The target was the phospholipase C/D domain-containing protein from Clostridia.

Target sequence: MPGYVIHLAIAEKYLEKNKKENYDEFIDGVIYPDETDNKYKTHYWNEMRSVNLSNFFKENKLDTSFNRGYFLHLLTDYLFYNKYIEYWSTDIYTDYDLLNPYLLKKYHVKLPSKIKKYVHVAEQGKSLKILSKEVVDKFIEDLSNLDLEHIKEEIMKAPKEWTKVRPLKEP

Starting minibinder sequence: EDEEDELFRLFNRLAPEDQEEVRNLIYRLMDALYDPDNDGPDDKRQLRKAFKRLIRLVRRILRKRQ

Modelled complex:
């Protein structure tokens, strides 16, 4: 699953394009789902970590910067594996740590102090195995351009289609 | 930990056509296990339940093939 730096890179780029948002509230919403002791509740996961995006809207509206940031986090988690990443191995967690310095600099990510301890940097001499800068940069660009109200409408038209999980492949 | 090892052993006994669907579920659970942010006691409890359910599913598939 994408870590804080990818989520915050998407959020920073989204905020550049959406000046109406309250910056601090939006960022608080983006990090909130991972910030708790019970991530199954905040992510609306079933036991297999399959997100039910329509269940978010049973409790929440897109009427605050916090809730729009929160929804963007859930969309990021859903779309990463369902539309952008086909291959998976445990090496992906080293790849996140390898990408963190690049993403922090490129997207001008401001790390909230309370989550800074969870951001790691990989040991020297390691190379990317699952992720690439190109795939992650495209993912960030595409998600930063989402129309959150339009996506909500698409989810609510076909809630079960937005619970489907793409099979991941061994690299 | 013990649930992981059991699941992997059972998975390797599956026929190739049964392995594809189960493999995706295993990858989702392995992703959860390796995620450093999935560290709360409620998160760990839910993950253990998911492994147990997947083990039961694989055992049922193996019994059907006998």

None of these binders was made or assayed, and all structures and effects on binding are computed predictions.

## Mutant 1: L29K, D31Q, D39E

The substitutions L29K, D31Q and D39E were predicted to impair binding. In the parent sequence, D31 of helix 2 hydrogen-bonded to the target's Y81, Y93 and M1 backbone and lay against W88. L29 only grazed target E47 and M48, and loop residue D39 had no lasting partner. The mutant could not be placed reliably, but a longer, neutral side chain at 31 may have disturbed the polar network. The parent was kept.

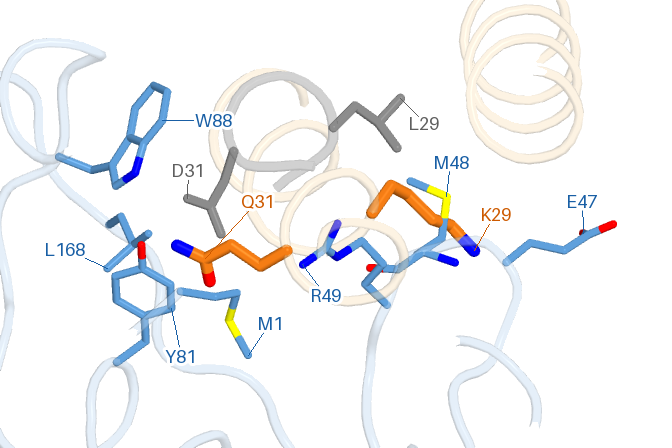
D31Q and L29K overlaid on the parent's pose near target M1, M48, Y81 and W88, with old side chains gray, new ones orange and target residues blue. Here and below, any dashes link polar atoms that lie close in one sampled model; only those that persist from model to model count as bonds in the text.

## Mutant 2: R28K, Y34H, D42L

Predicted affinity was lower with R28K, Y34H and D42L, and they were discarded. On helix 2, R28 had rested against target V165 and Y34 against T90 and Y93, while D42 of helix 3 met target N38. Histidine offers less surface than tyrosine, but with no dependable pose, the loss could not be assigned to one substitution.

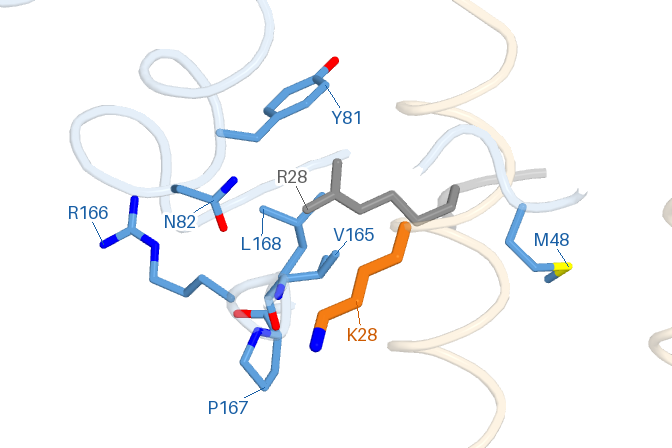
R28K overlaid on the parent's pose, near target M48, Y81 and V165.

## Mutant 3: A32G, D42A

The calculation disfavored A32G with D42A. Both trimmed side chains that had touched the target, A32 at R49 and D42 at N38. The mutant's position was uncertain, so the cause remained open, and the parent stood.

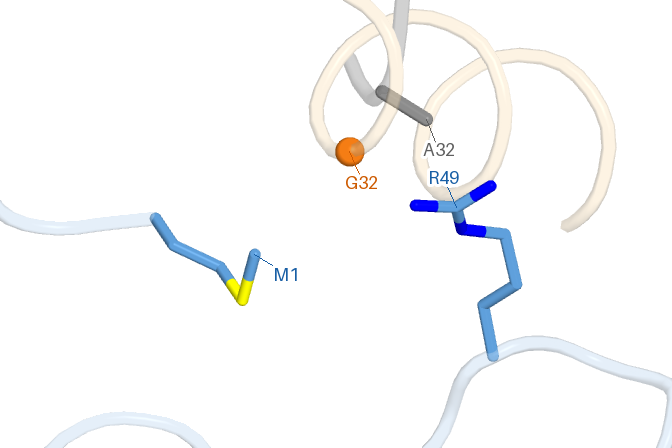
A32G beside target M1 and R49.

## Mutant 4: D31E, N38Q, D42T

D31E, N38Q and D42T together were inferior by the score and were dropped. Glutamate kept the charge of D31 but lengthened its reach, perhaps too far for the hydrogen bonds to target M1, Y81 and Y93. No reliable pose supported that inference, and the mutant also altered the binder's N38, which had brushed target K39 and R49, and its D42.

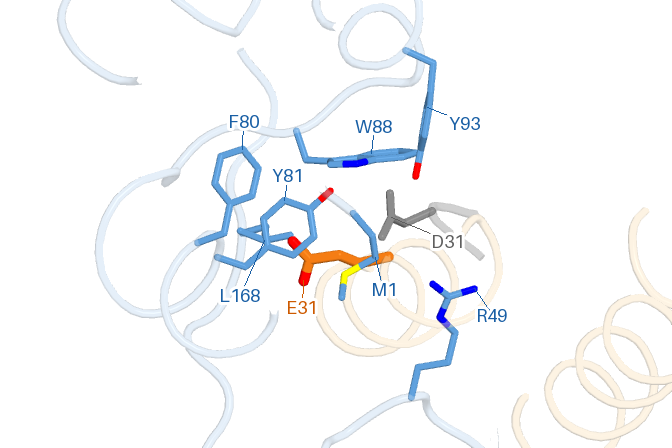
D31E overlaid on the parent's pose, among target M1, Y81, W88 and Y93.

## Mutant 5: D35G, D37E

The loop substitutions D35G and D37E were predicted to impair binding. D35 had lain against target Y93, and the binder's D37 had made a backbone hydrogen bond to target K39 while sitting near the like charge of target D34. Glycine may have loosened the loop, and glutamate retained the charge, though the model settled on no clear arrangement. Neither was kept.

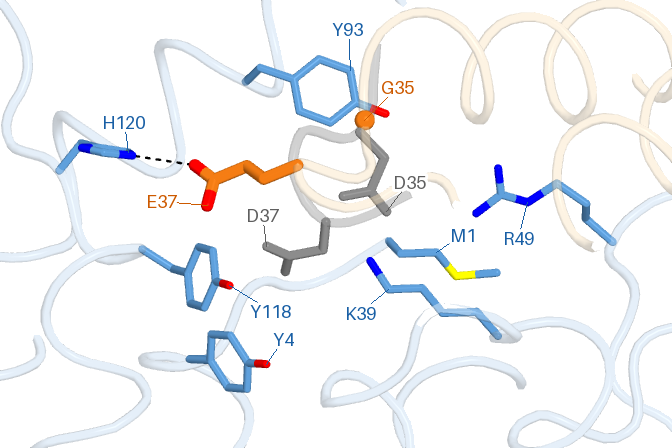
D37E and D35G near target K39, Y93, Y118 and H120.

## Mutant 6: F11Y, M30E, A32G

Predicted affinity was higher with F11Y, M30E and A32G. On helix 1, Y11 just reached target E170, where phenylalanine had made no regular contact. E30 lay against target W88 as methionine had, and G32 only skimmed R49.

Elsewhere, the binder's R23 gained a hydrogen bond to the target's L168 backbone and N24 settled against L168, although R28 left V165 and D39 approached the like charge of target D37. A closer fit around L168 may have outweighed these costs. A32G had also appeared in the disfavored mutant 3, so its own effect was unclear. All three substitutions entered the parent sequence.

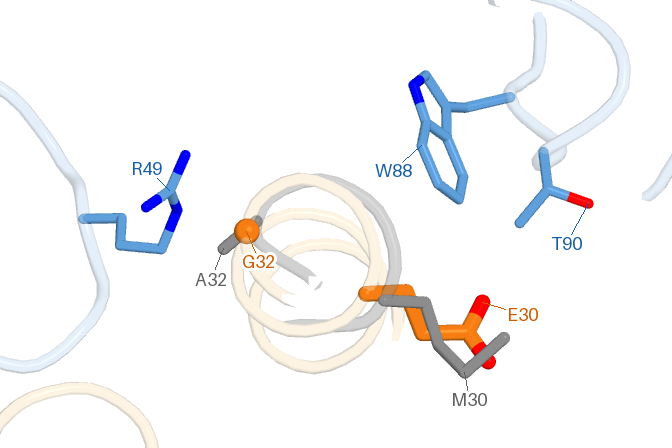
M30E and A32G with target R49, W88 and T90.

## Mutant 7: N38S, L47I

N38S with L47I was predicted to improve binding. On helix 3, I47 packed against target Y40 and R49, which leucine had hardly reached, suggesting that the β-branched shape fitted better. S38 kept only a faint contact with target K39. The binder's D31 also gained a salt bridge to R49 and R28 met target S50, while D43 lost a hydrogen bond to the Y40 backbone. The pair was carried forward.

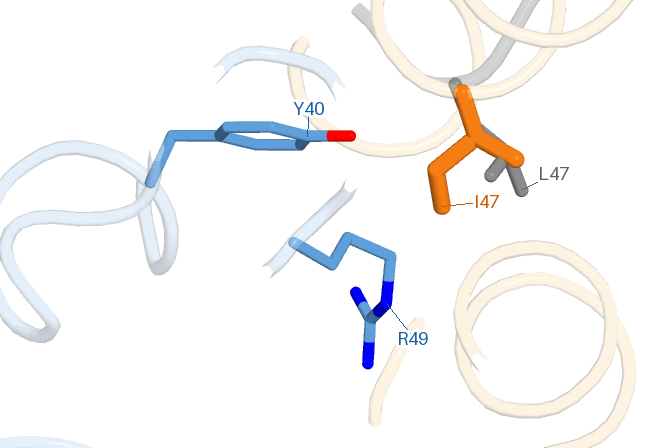
L47I beside target Y40 and R49.

## Mutant 8: Y27W, D35Y, A50M

Y27W, D35Y and A50M were strongly disfavored by the calculation. W27 still lay against target W88 and L168, but Y35 exchanged target Y93 for M1 and K39, and M50 gave up M48 for a glancing contact with Y40. Although the binder's Y34 gained Y93, its E20, R23 and N24 lost contacts with target P167, L168 and V165, respectively. The added bulk may have displaced helix 2 from that loop. The parent was retained.

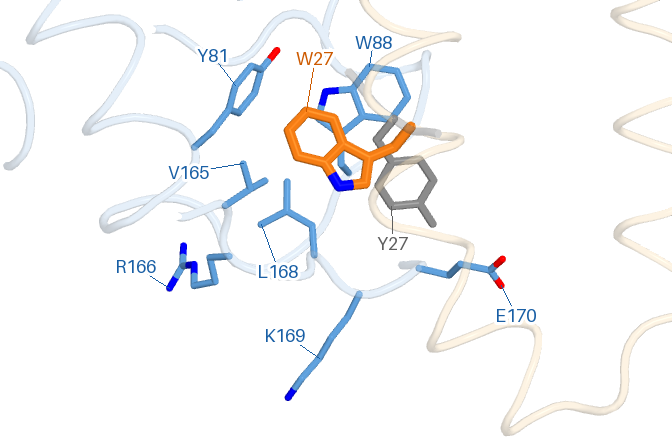
Y27W near target W88, V165 and L168.

## Mutant 9: L7A, S38T

Predicted affinity fell sharply with L7A and S38T, which were rejected. L7 had no steady partner on the target, S38 scarcely met K39, and the mutant had no well-defined pose. The contacts did not explain the loss, although shortening L7 could have weakened the binder's own fold.

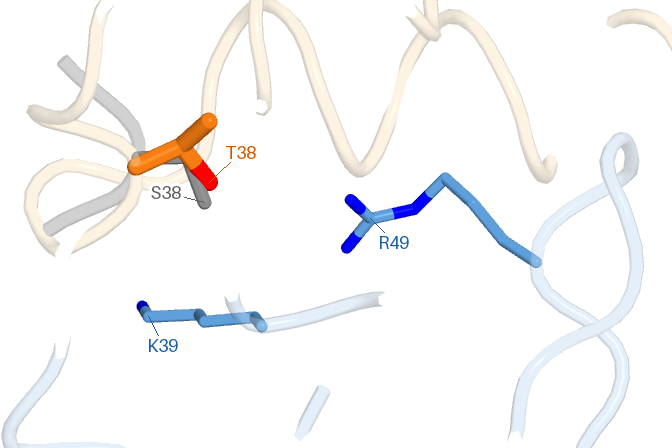
S38T near target K39 and R49.

## Mutant 10: L25A, R28F, G40S

The combination of L25A, R28F and G40S was far superior by the score. F28 gave up arginine's side-chain hydrogen bond to the target's R49 backbone, but kept the bond from its own backbone and the packing against R49, S50 and Y81, and added V165. A neutral ring plausibly suited this partly nonpolar site beside a positive charge. A25 still met target M48, and loop residue S40 hydrogen-bonded to the backbone of target D37, which glycine had only grazed.

The binder's N24 traded packing against V165 for a hydrogen bond to its backbone, its D37 exchanged the bond to K39 for one to H120, and D31 stopped packing against M1. The credit could not be divided, and all three substitutions joined the parent sequence.

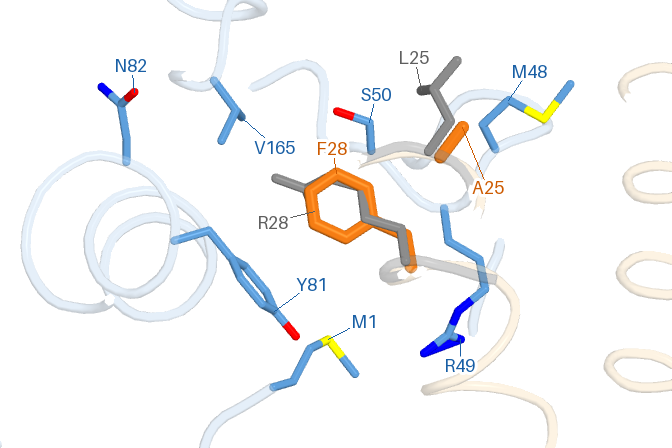
R28F and L25A among target M48, R49, S50, Y81 and V165.

## Mutant 11: Q19Y, S38D, A50H

Q19Y, S38D and A50H were predicted to impair binding severely. The replaced residues had been marginal, with Q19 near target E170, S38 near K39, and A50 near E47 and M48. Larger side chains may have lacked room, but no trustworthy pose showed this. The parent was unchanged.

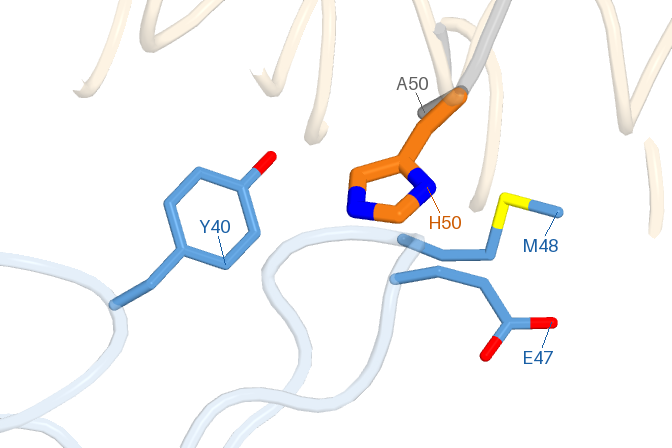
A50H near target Y40, E47 and M48.

## Mutant 12: R23K, E30L

The calculation heavily disfavored R23K with E30L, and both were dropped. R23 had combined a salt bridge to target E170 with a hydrogen bond to the L168 backbone, while E30 rested against W88. Lysine keeps the charge but lacks the branched guanidinium group, and may have been unable to serve both partners. The mutant's placement was unresolved, and E30L could equally have contributed.

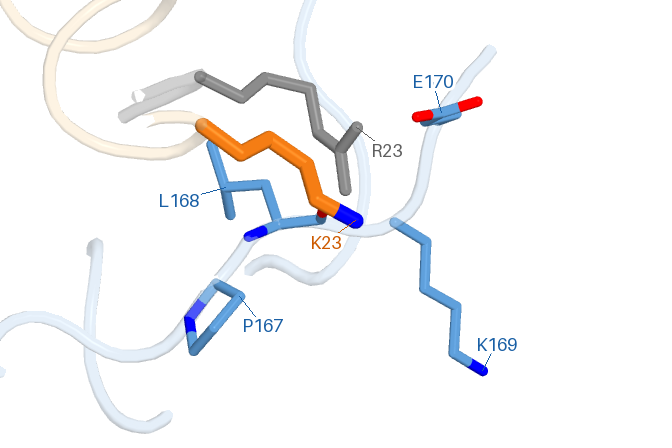
R23K beside target P167, L168, K169 and E170.

## Mutant 13: F28Y, L29A, D43L

With F28Y, L29A and D43L, predicted affinity was much lower. F28Y added a hydroxyl at the site formed by target R49, S50, Y81 and V165, and L29A shortened a side chain that had covered M48 and R49. D43L removed the carboxylate that bonded to the target's K39 backbone. Any of these could have mattered, and no convincing pose emerged. The parent was kept.

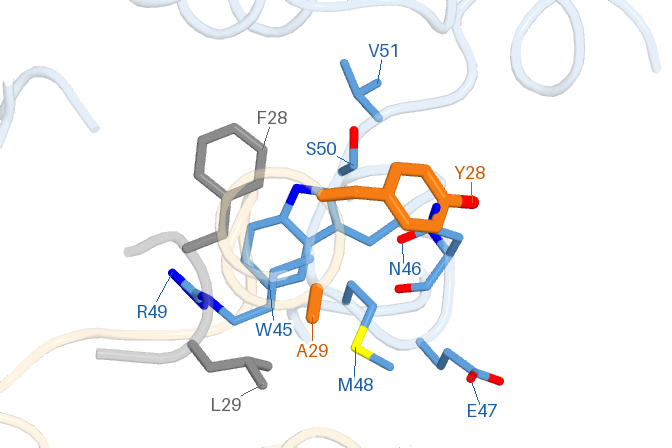
F28Y and L29A overlaid on the parent's pose, near target M48, R49 and S50.

## Mutant 14: Y27V, F28L, D37R

The mutant carrying Y27V, F28L and D37R was inferior by the score and was set aside. V27 still touched target W88 and L168, and L28 retained R49, S50 and Y81 but fell short of V165. R37 left target Y118 and H120 for Y96 and a hydrogen bond to the M1 backbone. The binder's N24 shifted its packing from L168 to V165 and P167. The smaller side chains probably filled the interface less well, though the lost H120 bond may also have counted.

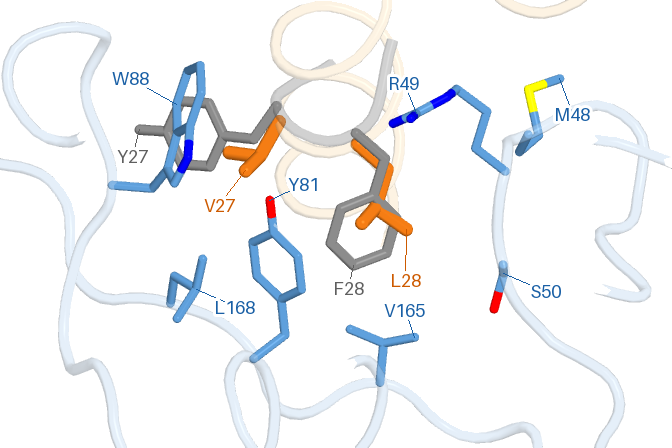
F28L and Y27V among target R49, Y81, W88, V165 and L168.

## Mutant 15: Y34F, D37I, I47Y

A large loss of affinity was predicted for Y34F, D37I and I47Y. Y34, which had met target T90, lost its hydroxyl. Isoleucine at 37 could not reproduce aspartate's hydrogen bond to target H120, and tyrosine at 47 may have crowded target Y40 and R49. These remained conjectures in the absence of a reliable pose, and the parent stood.

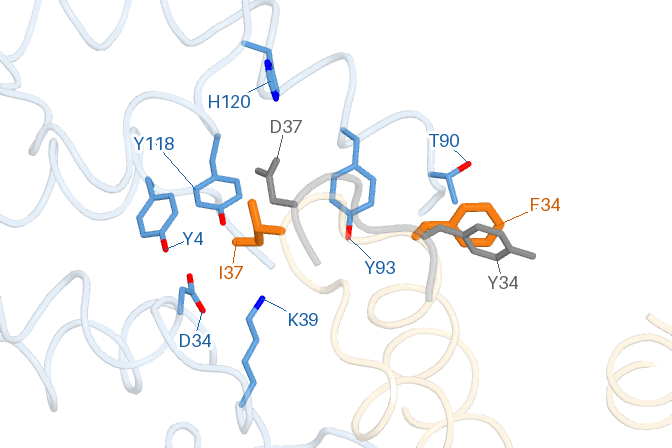
D37I and Y34F near target T90, Y93, Y118 and H120.

## Mutant 16: Y27F, G32A, Y34A

Y27F, G32A and Y34A were far inferior by the score and were not adopted. They removed a hydroxyl from the ring against target W88 and L168, restored a methyl group beside R49, and deleted the ring against T90. The last was the largest chemical change, but the uncertain model could not single it out.

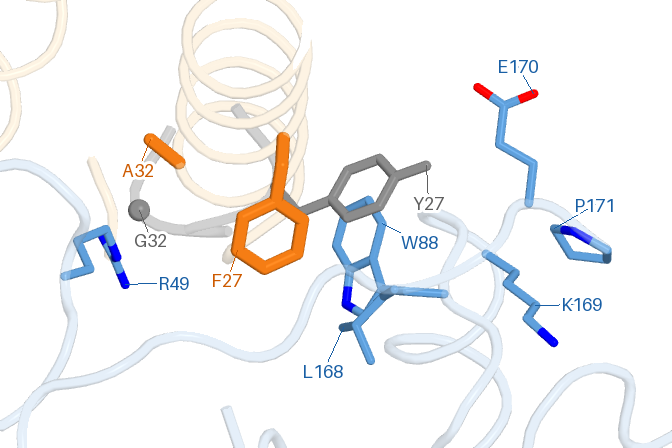
Y27F and G32A near target R49, W88 and L168.

## Mutant 17: N24T, F28L, G32A

N24T, F28L and G32A were predicted to impair binding greatly. N24 had hydrogen-bonded to the target backbone at V165, R166 and L168, an arrangement that the shorter threonine was unlikely to match. F28L and G32A had each appeared in another disfavored mutant and may have added to the loss. The complex could not be modelled with confidence, and the parent remained.

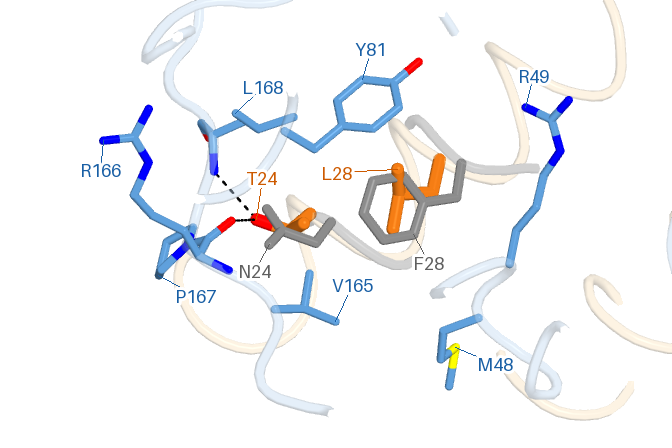
N24T and F28L near target Y81, V165, R166 and L168.

## Mutant 18: E20L, D37E

Predicted affinity was far lower with E20L and D37E, and neither was kept. E20 had rested against target P167, and the binder's D37 had lain against Y118 while bonding to H120. No clear pose was found. As in mutant 5, the longer glutamate may have fitted poorly, although it was never tested alone.

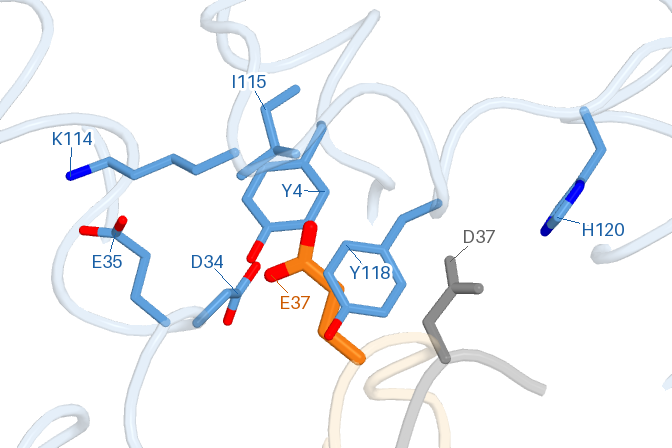
D37E overlaid on the parent's pose, near target D34, Y118 and H120.

## What the predictions favored

The best design was mutant 10, which carried F11Y, L25A, R28F, M30E, A32G, N38S, G40S and L47I. It was far superior to the start by the score, and its interface was modelled with confidence.

Final sequence: EDEEDELFRLYNRLAPEDQEEVRNAIYFLEDGLYDPDSDSPDDKRQIRKAFKRLIRLVRRILRKRQ

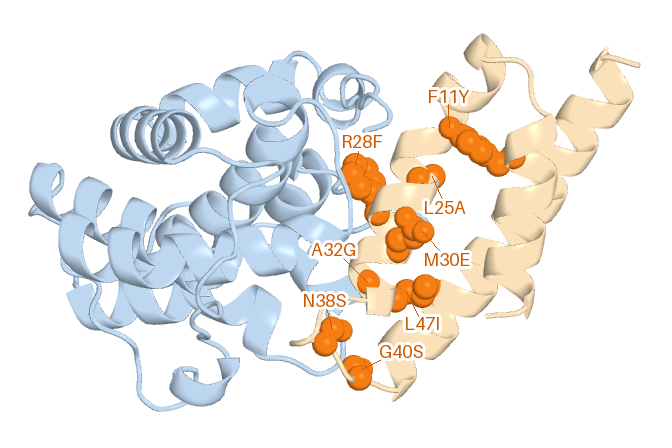
The final complex, with the target pale blue, the binder pale orange and side chains that differ from the start as orange spheres.

Helix 2 carried much of the interface. The predictions favored aspartate at 31, linking target M1, R49, Y81 and Y93, together with phenylalanine at 28 against R49, S50, Y81 and V165, and tyrosines at 27 and 34 against W88 and T90, respectively. Around target V165 to E170, they favored side chains able to donate hydrogen bonds: asparagine at 24, arginine at 23 and, from helix 1, tyrosine at 11.

In the binder's loop, the calculation preferred aspartates at 35 and 37, facing target Y93 and H120, and small serines at 38 and 40. On helix 3, it preferred isoleucine at 47 against target Y40 and R49, with D43 bonding to the K39 backbone and R53 pairing with E47.

The changes to avoid, according to the predictions, were replacing binder residues 27, 31, 34 or 37, even conservatively, and adding bulk at 38 or 50. Because every mutant combined substitutions, and many lacked a reliable pose, these preferences were inferences from groups of changes.